The target is a JAB domain-containing protein from Bacillaceae. Its binding site combines a helical face, where hydrophobic side chains lie beside a glutamate, with loops rich in aromatic residues.

Target sequence: MQRADTFIMKKEVYLEMINCCRQKLPLEGCGLISGREGFGETLWCLPDSSISQSMFYISQDTLFSVVKQIEKRNEKLTGVFHSHPTTPAYPSSYDIRNNPYSHLAYLIVSFKKSEPDVGIFKIINQKHVSPLKIKVV

The starting binder is an antibody Fv: VH: EVQLLESGGRLVQPGGSLTLSCAASGFPIRYGIISWLRQAPGKGLEWVSGIYAVFEATYYAASVKGRFTISRDNSKNTLYLQMNSLTADDTAVYYCAKVGSKDFSGLALAYWGQGTLVTVSS VL: DIQMTQSPSTLSASVGDRVNITCRASQSVSIYLAWYQQKPGKAPKFLMYKASNLATGVPSRFSGSGSGTEFTLTISSLQPDDFATYYCQHAYNFPITFGQGTKVEIK

Folding the sequences together gives this model.
């Protein structure tokens, strides 16, 4: 079990997340993270949703296919990520209100600065944002 | 083929409770975005509650929050709506509906059941 | 919450007429707007999504336009099967909401 205030993820998954999002610039990238015991062990880069980072707009066939592959690996969803090409690594008011991921780590990759910045949060009851610590192993 | 079949609508006294069922086929309910909607006699459509199953996220209209609970049983491929503290304003045909699986459509409701009637009357 | 307002509420038309129904959102819903057709005693029928995309099996005389806060459903040449009530729905986020409906009646 992962500690309540820390999200643990593999180094290669962390770097892959950054690369997934960088390849989509100047547009937003997005995807899923899966693993065992709440860890970030596998990255799933999703097809471009070039207008929005919301999972309401992703193809449900695509999501179904990815979740099926996660289950085949004996893993579970542990995180959702997207990028902010020009704004800080913090969820917008819209993201907070409309977040469907109440039990997942919510990761934001920002390219506002020359080096990528990553923020990690839990969003509780679509209102309260609780920052998490990241531990890259 | 996606199919949705609602059941459980009946006459209930004010203050009563009722559970509606929506039997799904043609897709695993554990992956869907599915909603309950209602239509009072002679009136328009009103969204009631929804679930984004993959993320275990549930949503409620203000008019029913605290009184209604959406849930599902993945082994039976069935969605439920538990309705408590019913009033005459809850009288309607209740539909379940599923978001389509293609085309980045947002929350457009591509598949609908036939509906089940709930009447709340003394 | 986003409110959806349709106009007109009722429309009388003849077979062959061009019919326009408008839908206004209280705030932007981008392109995420759907249209439905409903006949008495039946569930709504999915007509359109993303403002202008026809659902499978919908005749080409139906078309849609708009983005942001204003949207239009057009029937280019009304047919007998098109006499029904039409609803718009924003598909942008939860809670989703519907317009109050537009009843298209034979004149």

All structures here come from modelling, and the effects on binding are computed from them rather than measured. Numbering is sequential along each chain. Binder residues are marked heavy or light, and unmarked residues belong to the target.

## Heavy I33V

Heavy I33, in CDR-H1, rests against target Q60. What happens when valine shortens it by one carbon?

The mutation is predicted to be harmful, and the start remains the running best. Valine only grazes Q60, while heavy Y52 loses its packing against M55 and heavy V54 against L63. The larger side chain may help support CDR-H2.

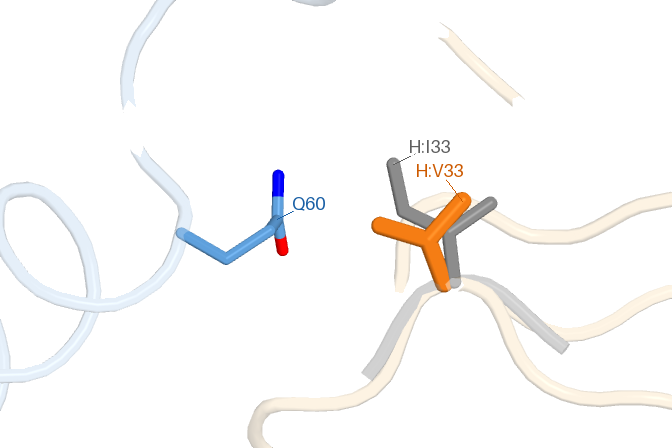
Heavy I33V beside target Q60, with the old side chain gray, the new one orange and the target blue. These views use one predicted model apiece and draw its polar contacts as dashes; a bond that most other predictions lack is treated as absent in the text.

## Heavy F55E

Heavy F55, in CDR-H2, nestles among target L32, M55, L63, L77, V80, P100, Y101 and L104. How does glutamate fare there?

This design is a far poorer predicted binder and is dropped. It cannot be placed reliably on the target, so its contacts are unknown. Burying a charge in this largely hydrophobic pocket is probably costly, as is losing the ring.

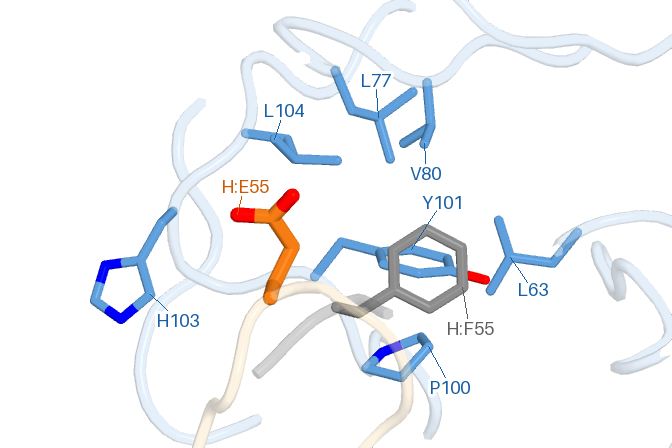
Heavy F55E among target L63, L77, V80, P100, Y101, H103 and L104.

## Heavy R30H

Heavy R30, in CDR-H1, forms a salt bridge with E71 on the target helix. What does histidine do in its place?

It is predicted to be very harmful, so arginine stays. A hydrogen bond to E71 replaces the salt bridge. Elsewhere, heavy Y52 loses its bond to the M55 backbone, heavy F55 leaves M55, and heavy L107 leaves F56. Shorter and mostly neutral, histidine likely makes a poor partner for the glutamate.

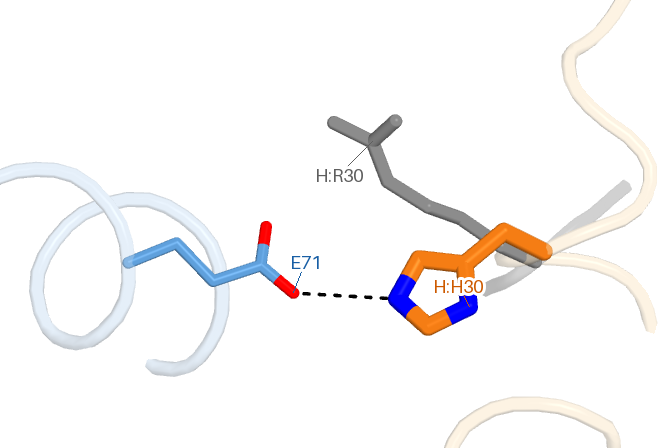
Heavy R30H with target E71.

## Heavy I33L

What if heavy I33, which touches Q60, becomes leucine, equal in size but differently branched?

The result is a better predicted binder and becomes the running best. The contacts do not explain why: leucine only brushes Q60, heavy F104 loses Y57, and light N93 loses N98. Leucine may fit the antibody's own structure better than beta-branched isoleucine or valine.

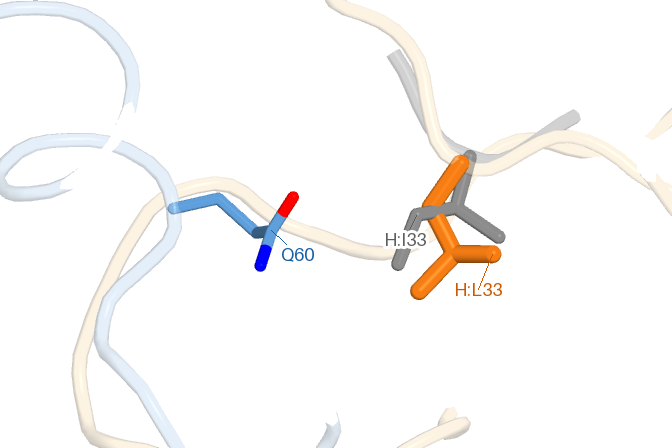
Heavy I33L with target Q60.

## Heavy S101Y

In CDR-H3, the backbone of heavy S101 hydrogen-bonds to S59 and to the backbones of Q60 and D61. What follows from putting tyrosine here?

Predicted binding is much poorer, and serine is kept. Tyrosine finds no lasting contact, heavy Y52 stops packing against M55 and Q60, and heavy F55 loses M55. Backbone bonds require a close approach, which the bulky ring probably prevents.

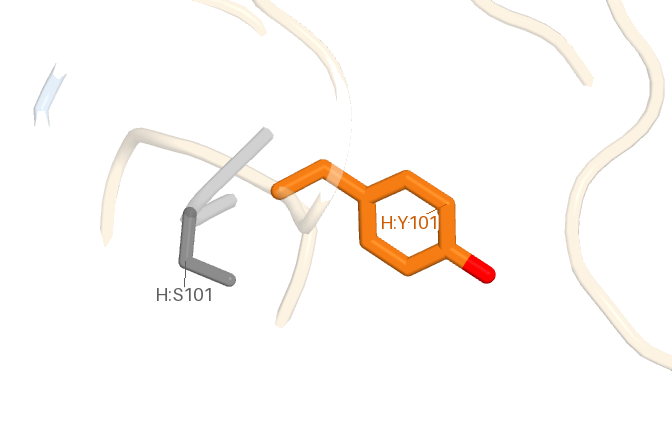
Heavy S101Y, with the old binder laid onto the new pose and no target residue near enough to draw.

## Heavy R30K

How does the design respond when heavy R30, the salt-bridge partner of E71, becomes lysine?

The mutation is predicted to be harmless but brings no clear gain, so the running best keeps arginine. Lysine preserves the salt bridge, and heavy P28 gains contact with F64. Set beside histidine, this suggests that a positive charge on a long side chain is what matters.

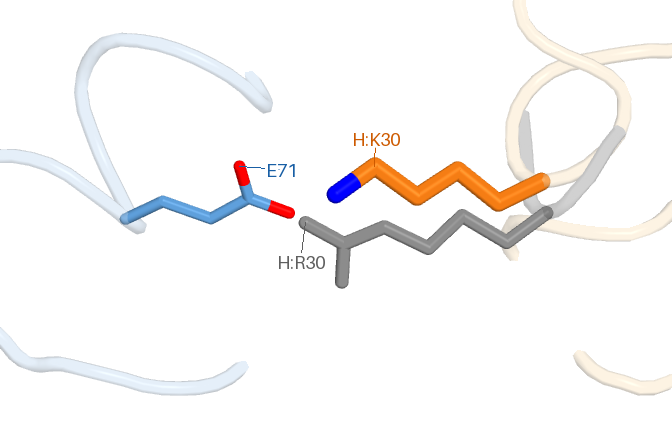
Heavy R30K with target E71.

## Heavy Y52N

Heavy Y52, in CDR-H2, lies against M55, F56, Q60 and L63 and hydrogen-bonds to Q60 and the M55 backbone. Can asparagine take over?

The swap is predicted to be very harmful and is discarded. Asparagine makes no stable target contact, and heavy Y59 loses a bond to the N98 backbone. Although it can form hydrogen bonds, asparagine seems too short to reach tyrosine's partners or fill its space.

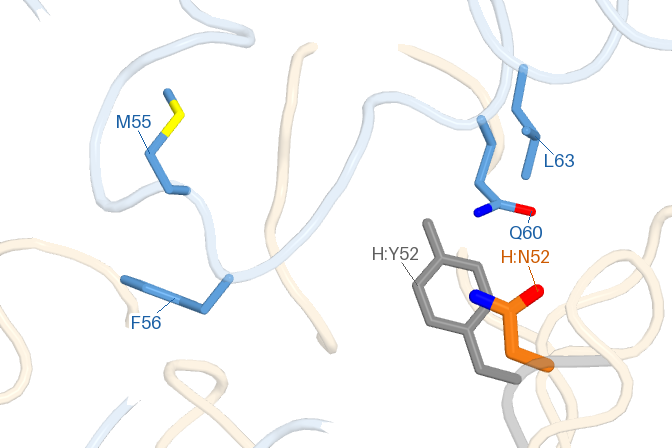
Heavy Y52N with target M55, F56, Q60 and L63.

## Heavy Y52D + heavy F104N + light Y92R

In the running best, heavy Y52 engages M55, F56, Q60 and L63, and heavy F104 in CDR-H3 touches D48. Light Y92, in CDR-L3, lies against Y57 and Y94, its backbone bonding to Y57. What happens when they become aspartate, asparagine and arginine, respectively?

The combination is a far poorer predicted binder and is not kept. Heavy D52 only skims F56 and Y101, light R92 retains faint contacts without the backbone bond, and heavy Y59 loses its bond to N98. Heavy N104 does meet Y57 and hydrogen-bonds to D48 and the S59 backbone. Given heavy Y52N, losing that tyrosine is a plausible cause, though the effects cannot be separated.

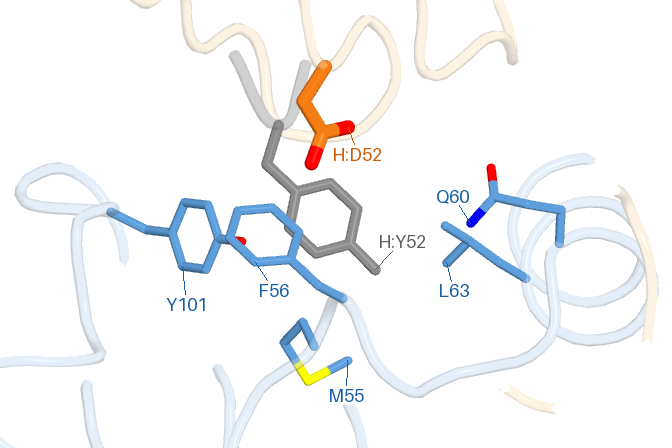
Heavy Y52D with target M55, F56, Q60, L63 and Y101.

## Light Y92N

Light Y92 leans on Y57 and Y94. What comes of replacing it alone with asparagine?

This is predicted to be harmless, with binding about level, and the running best stands. The backbone bond to Y57 survives, and a side-chain hydrogen bond to Y57 replaces the packing. Heavy Y31 loses contact with K68. The ring appears dispensable, perhaps because the backbone bond does not need it.

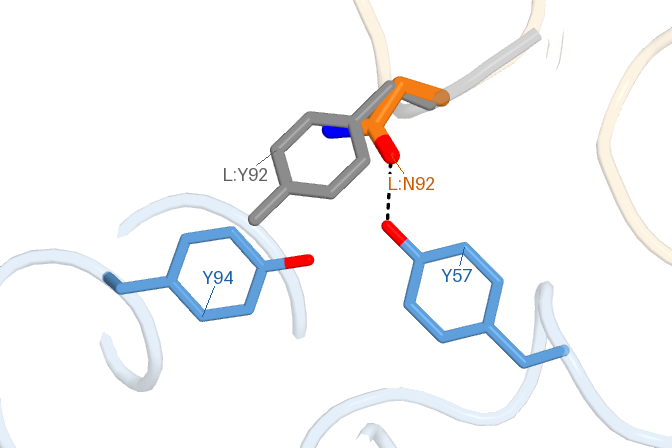
Light Y92N with target Y57 and Y94.

## Heavy L107Y

Heavy L107, in CDR-H3, touches F56 in a target loop. How does tyrosine suit this aromatic neighbour?

The design is a much poorer predicted binder, so leucine stays. Tyrosine holds no consistent contact, and heavy Y52 loses its hold on M55 and F56. Contacts gained elsewhere with F64, H103 and Y57 do not compensate. The larger ring probably crowds this part of the interface.

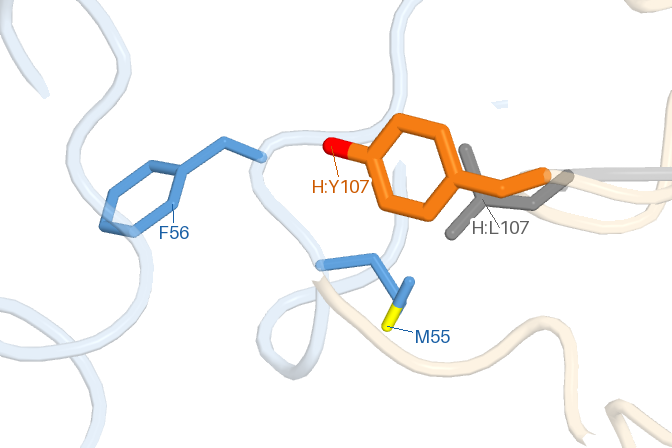
Heavy L107Y with target M55 and F56.

## Heavy K102Q + heavy F104N + light Y92L

Heavy K102, in CDR-H3, grazes S59 and D61, heavy F104 touches D48, and light Y92 meets Y57 and Y94. What do glutamine, asparagine and leucine do in their respective places?

Together they are predicted to be helpful, and they join heavy I33L in the running best. Heavy Q102 brushes D61, heavy N104 settles against Y57, and light L92 keeps both packing and the backbone bond with Y57 while giving up Y94. Smaller side chains may fit better around Y57, but no single mutation can be credited.

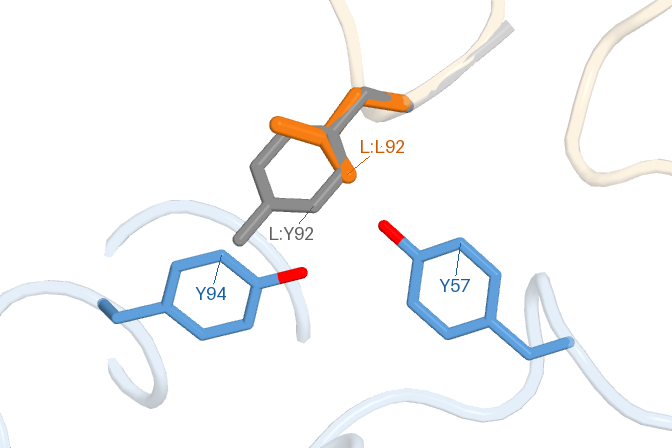
Light Y92L with target Y57 and Y94.

## Heavy R30F

Heavy R30 pairs with E71 beside the helix's hydrophobic face. What if it becomes phenylalanine?

The mutation is predicted to be very harmful and is dropped. The salt bridge disappears, and the ring hardly reaches V67. Heavy Y31 loses packing against E71, heavy Y52 loses it against Q60, and heavy S101 loses its backbone bond with D61, although contacts with F56 and S59 appear elsewhere. As with histidine, the missing charge is the likely cause.

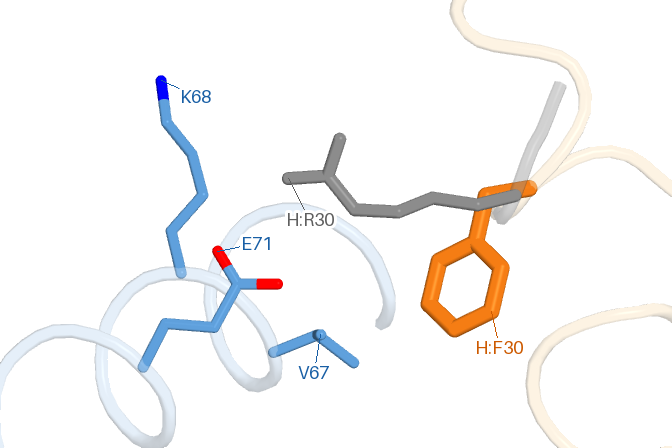
Heavy R30F with target V67, K68 and E71.

## Heavy E56M

Heavy E56, in CDR-H2, sits against H103 in a target loop. How does uncharged methionine compare?

It gives a poorer predicted binder, so glutamate remains. Methionine still touches H103, and the contacts leave the result unexplained. Glutamate may offer an electrostatic attraction or simply tolerate water better.

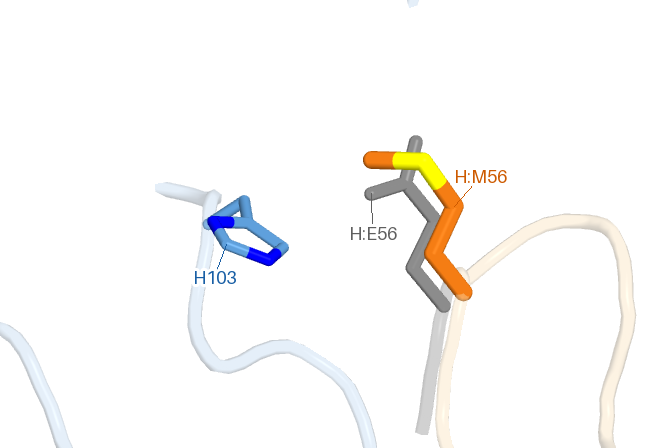
Heavy E56M with target H103.

## Heavy L33I + heavy F55V + heavy L107P

Heavy L33 touches Q60, heavy F55 sits among L32, M55, L63, L77 and Y101, and heavy L107 meets F56. What happens with isoleucine, valine and proline, all still nonpolar?

This design is a far poorer predicted binder, leaving the running best unchanged. Heavy I33 touches F56 and Q60, and heavy P107 keeps F56, but heavy V55 reaches only M55 and Y101. New contacts form with F64, Q126 and Q60, while heavy Y31 loses packing against V67 and E71 and heavy Y52 loses its bond to M55. An underfilled pocket may be responsible, though undoing heavy I33L or constraining CDR-H3 with proline could contribute.

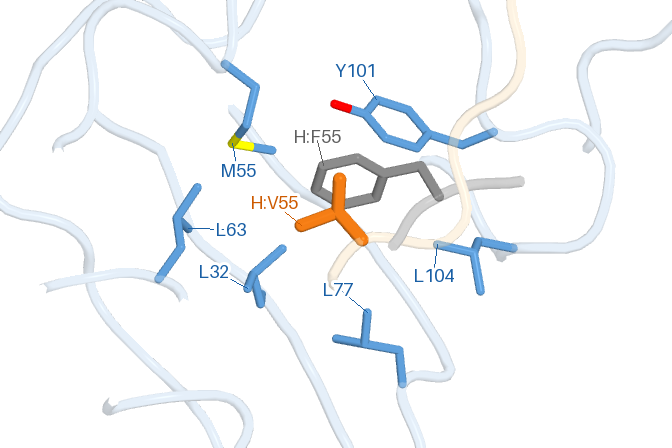
Heavy F55V with target L32, M55, L63, L77, Y101 and L104.

## What this target wants

The best design overall carries heavy I33L + heavy K102Q + heavy F104N + light Y92L. It is a better predicted binder than the start, with a confidently modelled interface.

Final sequence: VH: EVQLLESGGRLVQPGGSLTLSCAASGFPIRYGLISWLRQAPGKGLEWVSGIYAVFEATYYAASVKGRFTISRDNSKNTLYLQMNSLTADDTAVYYCAKVGSQDNSGLALAYWGQGTLVTVSS VL: DIQMTQSPSTLSASVGDRVNITCRASQSVSIYLAWYQQKPGKAPKFLMYKASNLATGVPSRFSGSGSGTEFTLTISSLQPDDFATYYCQHALNFPITFGQGTKVEIK

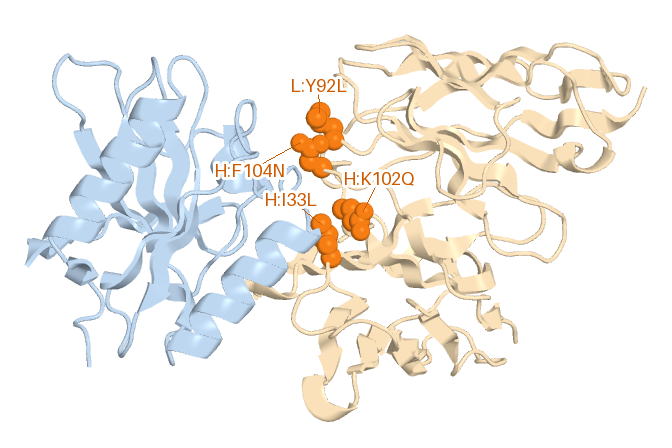
The final complex, with the target pale blue, the binder pale orange and side chains that differ from the start as orange spheres.

The predictions favor a large hydrophobic ring at heavy 55 for the pocket around L63 and L77, tyrosine at heavy 52 for packing and hydrogen bonds with M55 and Q60, and arginine or lysine at heavy 30 opposite E71. They also favor a small serine at heavy 101, where the backbones meet, leucine at heavy 33 and heavy 107, and glutamate over methionine at heavy 56.

There is more freedom around Y57. Light 92 accepts asparagine, and leucine there is favored together with heavy Q102 and heavy N104; both keep the backbone bond to Y57. The predictions argue against putting charge in the hydrophobic pocket, shrinking the CDR-H2 aromatics, removing the positive charge facing E71, or forcing bulky rings into heavy 101 and heavy 107.